The target is a bacterial enamine/imine deaminase, possibly a single domain of the full protein. The binder, an antibody Fv, addresses a site made of helices and neighbouring loops, where acidic side chains lie beside aromatic and small nonpolar ones.

Target sequence: MRKIQVKDVPEPKGHYTPAIESGGLVFASGMLPVDLGTGAPIMGSFEEQLEVLFFNLGALLKSAGCTKDDVVKITAYISDIALWARFNAAYSAFFEGHKPARTVVPLGGKLHYGLDVEIEFVAERR

Starting design: VH: EVQLVESGGGLVQPGGSLRLSCAASGFTDQILLAHWVRQAPGKGLEWVGLILDLFGFAIYDPKFQDRATISADNSKNTAYLQMNSLRAEDTAVYYCARSAGRGKWYWGQGTLVTVSS VL: DIQMTQSPSSLSASVGDRVTITCRASRDVRRRFNWYQQKPGKAPKVLIYYTENLGEGVPSRFSGSGSGTDYTLTISSLQPEDFATYYCLQSYGILFTFGQGTKVEIK

Co-folded model of the target and the binder:
């Protein structure tokens, strides 16, 4: 089992690890649209949150020695079902021709810090 | 130091076209949203649209949808606004604004577009 | 579209006065709400982002508040350099919208 941390990003203060590699797979904790350097939440439009969230996802994948093409499972949480189409547009643009197994869960309420989106993933380490 | 520099403004005949540029430097985060905002003489601020650099697509206020194109060149850290079929009412200072997240916005100095016969 | 109603359109006040500017959105903007100051011939400058957070270098006499559809910018003691036009901006919707502006003039 190997703990994965984005380079030059402080360790989380909560009781969790950003990602763990075990058995050839990488298991990522739920990622929020926060500034990785400061931990500050992105209090902007849904699209501003999505851009930061997917940047953070890419950074964690890189630290794990993975690319977006190695992602096998995505679970996404959105605060409101009305955001689904906007989420899907950004998601599809990020993954292009790669189609991970996917679940999208509309919560009907705000996420931590009042944010609108959170993603966890599993990736395959080759 | 964060800097945004707009260019490409000037005098244009009605029915003409212009391409405005917004070159960015000094940003520490690679993901930058680029917005275009305009202000007609003596009028308020009007949002034109944005480009999401990471995703490569743009969102527009519907009044501009048919005649504006916002794009980006990540290798030059530059966003663009192409305007076609210009009219006298498009005379304005055009600002580029880029978000660094958390609602923080950095603004360029603006570039004047004058549409006049 | 989210419509923004900013009031007043203009006001005159004396140095030292408390000034309040309001904006109402046509629907809940979930505190994704910002205030900008613009002086003649200059680009806008962020004052407040996410309802209540001061922009960098913004004096503490500026404050923001609100929730849901109703948001307020307050200047607790107006100074000569606060002579400007103020705009609200909602950043919740897919389309951003500015209020029409409030011109603050010194009596």
């Amino acid at each position: 089992m190997r703990k994965i941390q984005v380079k030059d990003v402080p360790e989380p203060k909560g009781h969790y690890t950003p990602a763990i590699e075990s058995g050839g797979l990488v298991f990522a904790s739920g990622m929020l649209p926060v500034d990785l350097g400061t931990g500050a939440p992105i209090m902007g439009s849904f699209e501003e949150q999505l851009e930061v969230l997917f940047f953070n996802l890419g950074a964690l994948l890189k630290s794990a020695g993975c690319t977006k093409d190695d992602v096998v499972k995505i679970t996404a949480y959105i605060s409101d079902i009305a955001l689904w189409a906007r989420f899907n547009a950004a998601y599809s643009a990020f993954f292009e021709g790669h189609k991970p197994a996917r679940t999208v869960v509309p919560l009907g309420g705000k996420l931590h810090y009042g944010l609108d989106v959170e993603i966890e993933f599993v990736a395959e380490r080759r | 130091e964060v800097q945004l520099v707009e260019s490409g403004g000037g005098l244009v005949q009605p029915g003409g076209s212009l391409r405005l540029s917004c070159a960015a430097s000094g940003f520490t985060d690679q993901i930058l949203l680029a917005h275009w905002v305009r202000q007609a003489p003596g009028k308020g601020l009007e949002w034109v649209g944005l480009i999401l650099d990471l995703f490569g697509f743009a969102i527009y206020d519907p009044k501009f949808q048919d005649r504006a194109t916002i794009s980006a060149d990540n290798s030059k850290n530059t966003a663009y606004l192409q305007m076609n079929s210009l009219r006298a009412e498009d005379t304005a200072v055009y600002y580029c604004a880029r978000s660094a997240g958390r609602g923080k916005w950095y603004w360029g100095q603006g570039t004047l577009v004058t549409v006049s016969s | 579209d989210i419509q923004m109603t900013q009031s007043p359109s203009s006001l005159s006040a004396s140095v030292g006065d408390r000034v309040t500017i309001t904006c109402r959105a046509s629907r809940d903007v979930r505190r994704r709400f910002n205030w900008y100051q613009q002086k003649p011939g200059k680009a806008p400058k962020v004052l407040i982002y996410y309802t209540e957070n001061l922009g960098e270098g913004v004096p503490s006499r500026f404050s923001g508040s609100g929730s849901g559809t109703d948001y307020t910018l307050t200047i607790s003691s107006l100074q000569p350099e606060d002579f400007a036009t103020y705009y609200c901006l909602q950043s919740y919707g897919i389309l951003f919208t500015f209020g029409q502006g409030t011109k603050v003039e010194i009596k």

Every structure and binding outcome here is computed, and nothing has been measured. Numbering runs sequentially along each chain. H: and L: mark the binder's heavy and light chains, and unprefixed residues belong to the target. Each variant makes one swap in the working design, the best so far, and is compared with it.

## Variant 1: L:Ile94

The first swap is L:isoleucine 94 to tryptophan, in CDR-L3, where the isoleucine rests against Glu47 and Arg86. The predicted consequence for complex formation is a loss, and the starting design stays.

The variant cannot be placed reliably on the target, so its contacts are unknown. The large indole may not fit the space that isoleucine occupies.

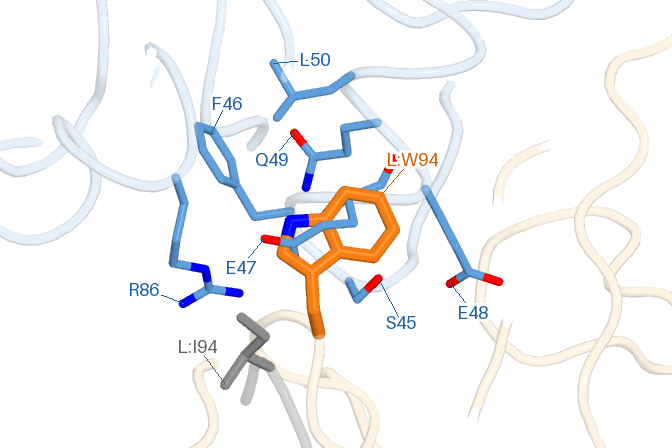
L:isoleucine 94 to tryptophan, overlaid on the earlier pose near Glu47 and Arg86, with the old side chain gray, the new one orange and target residues blue. Dashes in these pictures mark polar contacts in a single prediction; only those that persist from model to model count as bonds in the text.

## Variant 2: H:Gly103

In CDR-H3, H:glycine 103 to glutamate replaces a residue that only grazes Met43. Modelling suggests poorer binding, so the swap is dropped.

No dependable binding arrangement emerges. One possible cause is the added negative charge, which would lie near the target's own Glu48.

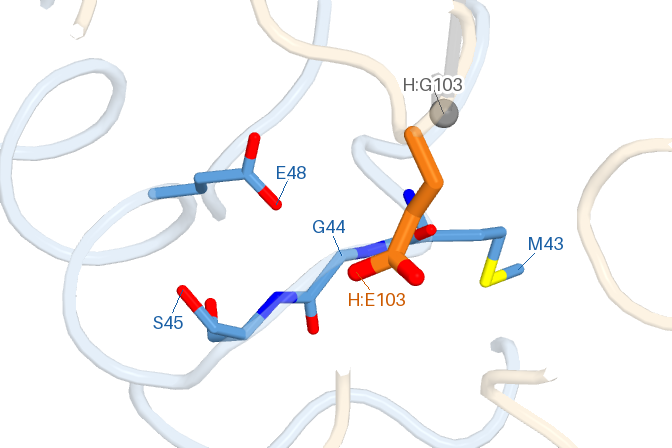
H:glycine 103 to glutamate, overlaid on the earlier pose beside Met43, Gly44, Ser45 and Glu48.

## Variant 3: H:Leu54

Next is H:leucine 54 to proline, in CDR-H2. The leucine lies against Glu51, Phe54 and Phe55, and its backbone hydrogen-bonds to Glu51. With proline installed, the design is expected to be an inferior binder, and leucine stays.

The modelled complex is too uncertain to read. Proline has no backbone NH and restricts the loop's shape, so it could disturb both the hydrogen bond and the nonpolar contact.

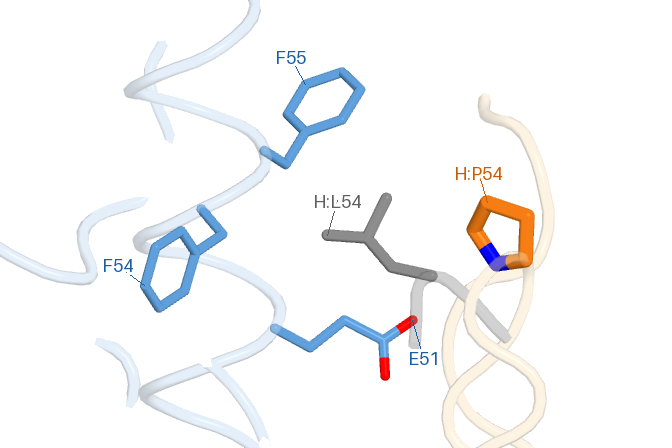
H:leucine 54 to proline, overlaid on the earlier pose at Glu51, Phe54 and Phe55.

## Variant 4: L:Tyr92

L:tyrosine 92 to arginine alters a CDR-L3 residue in marginal contact with Phe46 and Arg86. Introducing arginine lowers the predicted affinity, and the working design is unchanged.

This variant has no trustworthy placement. Repulsion from Arg86 is conceivable, but the tyrosine's sparse contacts do not explain the result.

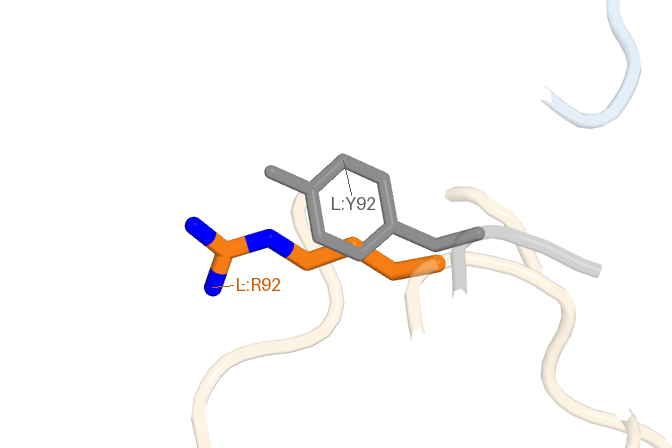
L:tyrosine 92 to arginine, overlaid on the earlier pose, with no target residue near enough to draw.

## Variant 5: H:Gly101

H:glycine 101 to serine adds a small polar side chain to CDR-H3, where the glycine just brushes Ile42. The computed affinity far exceeds that of the working design, and this variant takes its place.

H:Ser101 sits against Ala40, and the framework residue L:Tyr49 now meets Met43. A backbone hydrogen bond between L:Ser91 and Ser45 disappears, as does an unfavorable approach of L:Arg30 to Lys110. The one new contact at the swapped position seems too modest for so large a gain. Serine may also steady the loop and let the whole Fv settle differently.

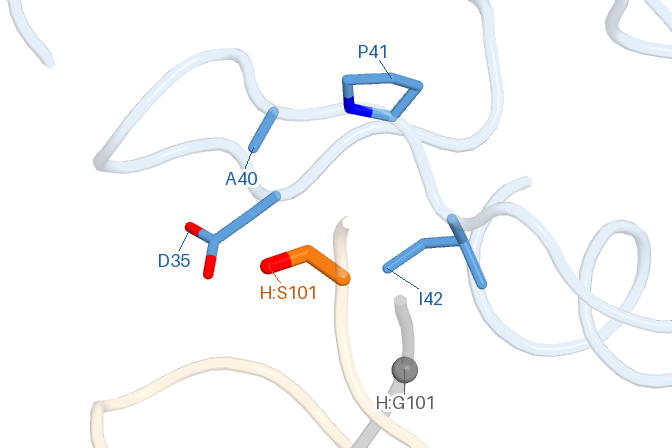
H:glycine 101 to serine, with Asp35, Ala40, Pro41 and Ile42.

## Variant 6: H:Leu54

This variant changes H:leucine 54 to arginine. The leucine now touches Phe94 as well as Glu51, Phe54 and Phe55, and still makes its backbone bond to Glu51. Engagement with the target is predicted to fade sharply, and the swap is discarded.

The prediction offers no reliable complex. Although arginine could in principle pair with Glu51, it would bring a charge among three phenylalanines. Together with the proline result, this suggests a need for nonpolar bulk on an ordinary backbone.

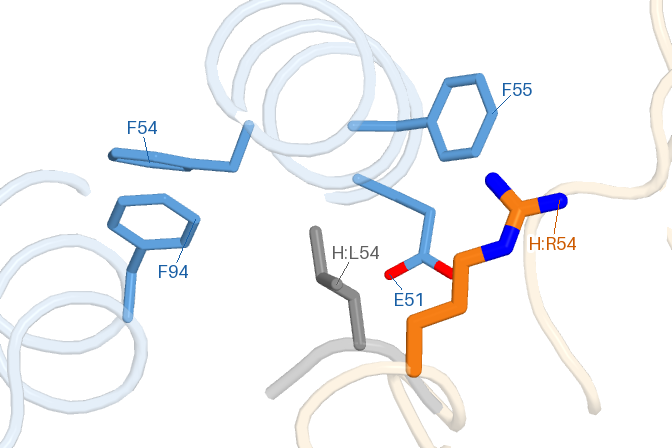
H:leucine 54 to arginine, with Glu51, Phe54, Phe55 and Phe94.

## Variant 7: H:Phe55

H:phenylalanine 55 to aspartate changes the CDR-H2 residue that nestles among Leu50, Glu51, Phe54, Ala90, Ala93 and Phe94. The computed effect on complex formation is a large loss, so phenylalanine remains.

Where the variant would sit is unclear. Aspartate probably leaves this largely hydrophobic pocket underfilled while putting a negative charge beside Glu51.

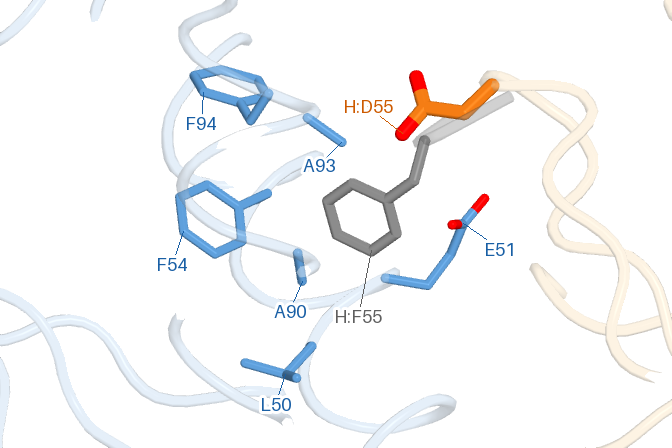
H:phenylalanine 55 to aspartate, overlaid on the earlier pose among Leu50, Glu51, Phe54, Ala90, Ala93 and Phe94.

## Variant 8: H:Gly103

Here the swap is H:glycine 103 to asparagine, with the glycine still at the fringe of Met43. The prediction points to better binding, and the variant becomes the working design.

H:Asn103 hydrogen-bonds to the backbone of Pro41 and Met43 and leans on Met43. Elsewhere, H:Leu32 reaches Val52, H:Leu33 reaches Glu47 and H:Phe57 reaches Ala89, while H:His35 loses a hydrogen bond to Glu48 and H:Arg102 leaves Ala40. A neutral amide can donate hydrogen bonds to backbone carbonyls, which a charged glutamate cannot. That may be why the two swaps here fare differently.

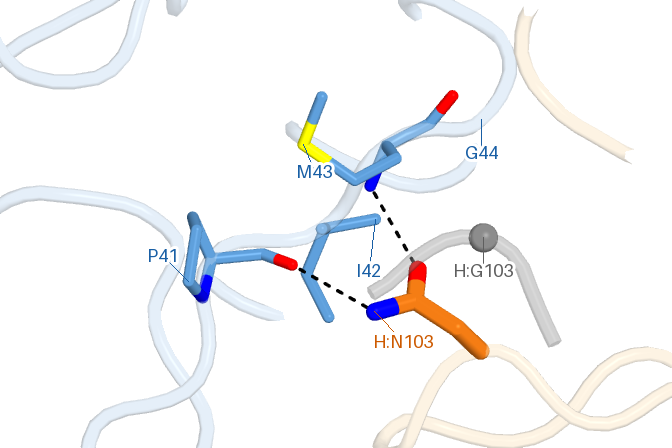
H:glycine 103 to asparagine, alongside Pro41, Ile42, Met43 and Gly44.

## Variant 9: H:Phe57

In CDR-H2, H:phenylalanine 57 to glutamate replaces a ring that covers Ala89, Ala90 and Ala93. Carrying glutamate, the design is predicted to be a much weaker binder, and it is set aside.

No convincing complex is found. The alanines form a low, nonpolar patch that likely suits a flat ring and gives a carboxylate nothing to pair with.

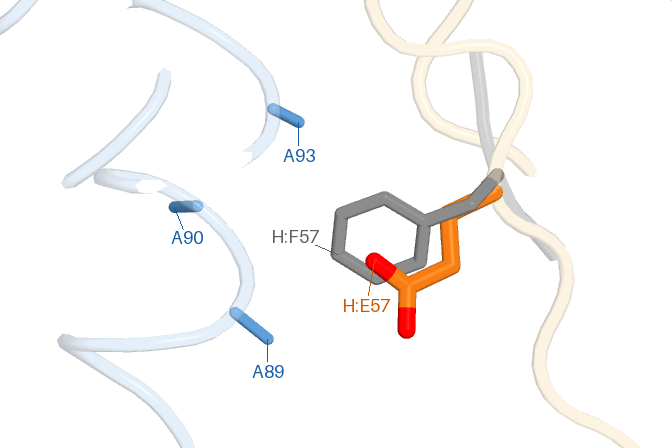
H:phenylalanine 57 to glutamate, overlaid on the earlier pose at Ala89, Ala90 and Ala93.

## Variant 10: L:Ile94

L:isoleucine 94 to phenylalanine acts on a side chain that now contacts Arg86. The swap greatly lowers the expected affinity, and isoleucine is kept.

As with tryptophan, the binder's position is left unresolved. Two aromatics faring poorly suggests that this spot prefers a compact aliphatic side chain.

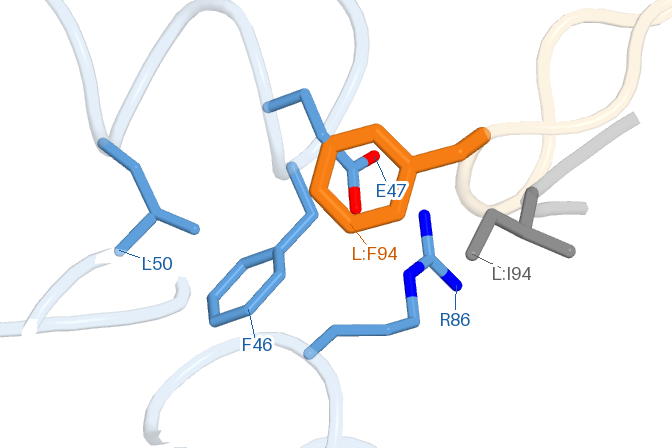
L:isoleucine 94 to phenylalanine, overlaid on the earlier pose near Phe46, Glu47, Leu50 and Arg86.

## Variant 11: H:Ser99

H:serine 99 to phenylalanine removes a CDR-H3 hydroxyl that hydrogen-bonds to Glu48. The modelled affinity surpasses that of the working design, so the swap is carried forward.

The ring lies against Ile42, Gly44 and Glu48, and H:His35 regains its hydrogen bond to Glu48. L:Arg32 bonds to the Met43 backbone, and H:Ser101 takes over from H:Arg102 in resting against Asp35. Phenylalanine probably fills space that serine leaves open, while the histidine keeps Glu48 supplied with a polar partner.

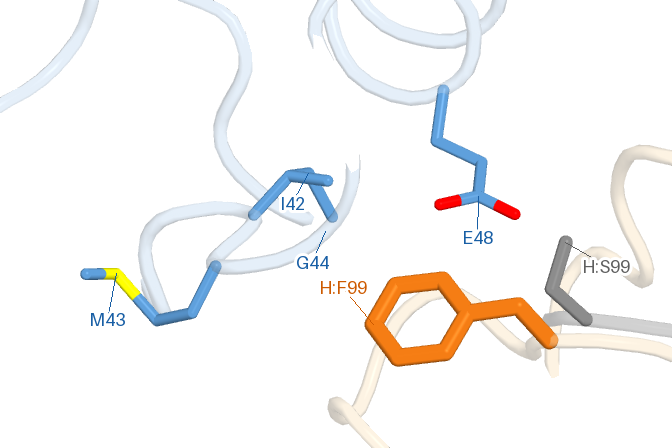
H:serine 99 to phenylalanine, with Ile42, Met43, Gly44 and Glu48.

## Variant 12: H:Ser101

H:serine 101 to threonine adds a methyl group to a residue that touches Asp35 and hydrogen-bonds to it. In the model, engagement with the target weakens, and serine stays.

Threonine still touches Asp35 but loses the hydrogen bond, and L:Arg32 lets go of the Met43 backbone. The branch may turn the hydroxyl away from its partner. Serine thus outperforms both glycine and threonine, apparently by offering a side chain without crowding.

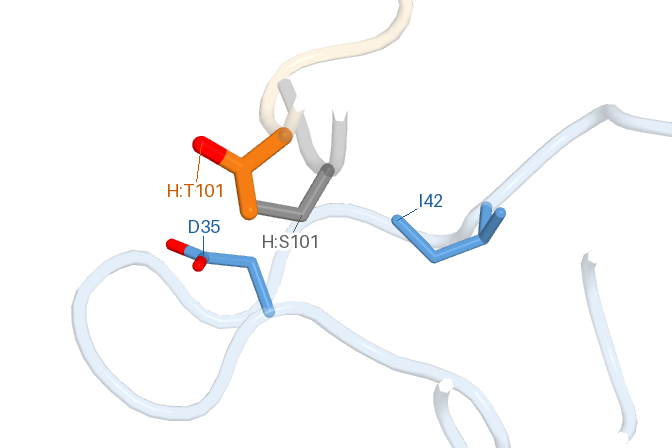
H:serine 101 to threonine, next to Asp35 and Ile42.

## Variant 13: H:Phe55

H:phenylalanine 55 to leucine puts a smaller nonpolar residue in the pocket of Leu50, Glu51, Phe54, Ala90, Ala93 and Phe94. The predicted result for the complex is a loss, and the working design keeps its ring.

Leucine holds on to Phe54, Ala90 and Phe94 and makes a backbone hydrogen bond to Glu51, but no longer lies against Leu50, Glu51 or Ala93. The bond from L:Arg32 to Met43 also goes. The setback is milder than with aspartate, suggesting that the pocket rewards both hydrophobicity and complete filling.

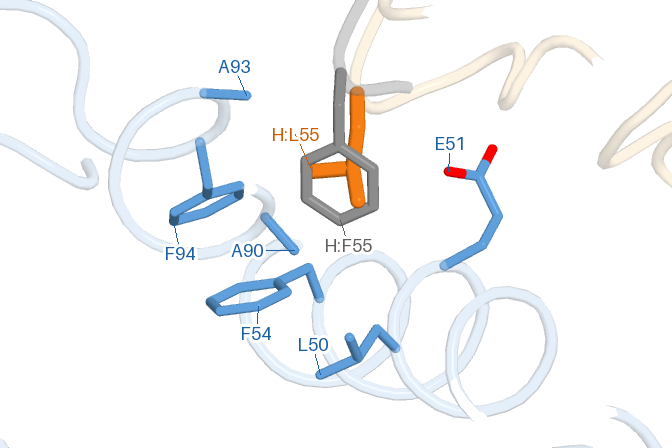
H:phenylalanine 55 to leucine, among Leu50, Glu51, Phe54, Ala90, Ala93 and Phe94.

## Variant 14: L:Ser91

In CDR-L3, L:serine 91 to tyrosine enlarges a residue that only skims Ser45. The calculation suggests better binding, and the swap joins the working design.

L:Tyr91 lies along Gly44 and Ser45 and hydrogen-bonds to the Met43 backbone, which L:Arg32 releases. L:Arg32 also moves clear of the like-charged Lys110. In the heavy chain, H:Gln30 gains contact with Leu36 and hydrogen bonds to its backbone and to Asn56, while H:Ser101 fits less closely against Asp35. Tyrosine likely suits this loop by covering it and bonding to it at once, though the distant shifts may contribute.

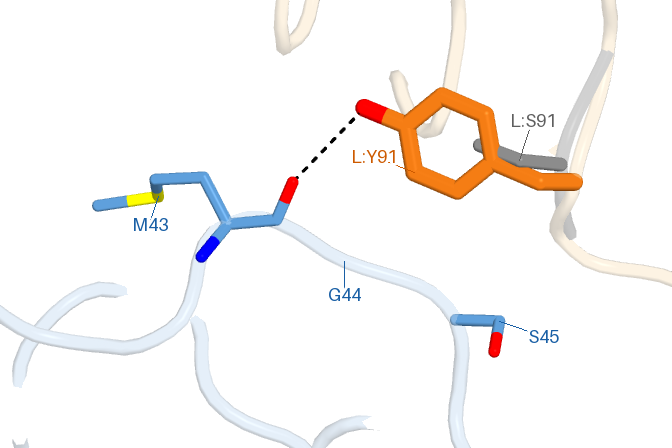
L:serine 91 to tyrosine, beside Met43, Gly44 and Ser45.

## The final design

The best design overall is variant 14, which carries H:Phe99, H:Ser101, H:Asn103 and L:Tyr91. It is predicted to bind far better than the starting design, and its interface is modelled with confidence.

Final sequence: VH: EVQLVESGGGLVQPGGSLRLSCAASGFTDQILLAHWVRQAPGKGLEWVGLILDLFGFAIYDPKFQDRATISADNSKNTAYLQMNSLRAEDTAVYYCARFASRNKWYWGQGTLVTVSS VL: DIQMTQSPSSLSASVGDRVTITCRASRDVRRRFNWYQQKPGKAPKVLIYYTENLGEGVPSRFSGSGSGTDYTLTISSLQPEDFATYYCLQYYGILFTFGQGTKVEIK

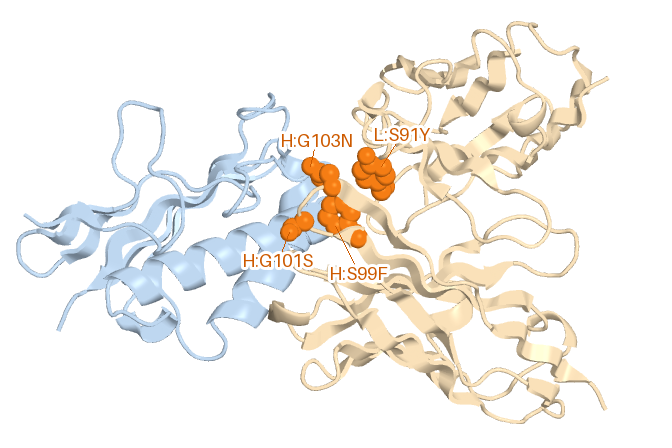
The whole final complex, with the target pale blue, the binder pale orange and the side chains that differ from the start as orange spheres.

## What this target wants

On the helices, the predictions favor keeping the hydrophobic residues of CDR-H2: leucine at H:54 against the target's phenylalanines, a full ring at H:55 in the pocket, and another at H:57 over the alanines. Beside Arg86, they favor isoleucine at L:94 and tyrosine at L:92, which ends up hydrogen-bonded to Asp80 and Arg86.

The predicted gains come along the loop from Asp35 to Ser45. It favors aromatics at H:99 and L:91 that cover Gly44 and its neighbours, a small hydroxyl at H:101 for Asp35, and a neutral amide at H:103 for the exposed backbone. The final model also has salt bridges from L:Arg30 to Asp80 and from L:Arg32 to Asp116, though no swap tests them.

The predictions disfavor charged replacements at H:54, H:55, H:57, H:103 and L:92, proline at H:54, a smaller side chain at H:55, branching at H:101 and aromatic bulk at L:94.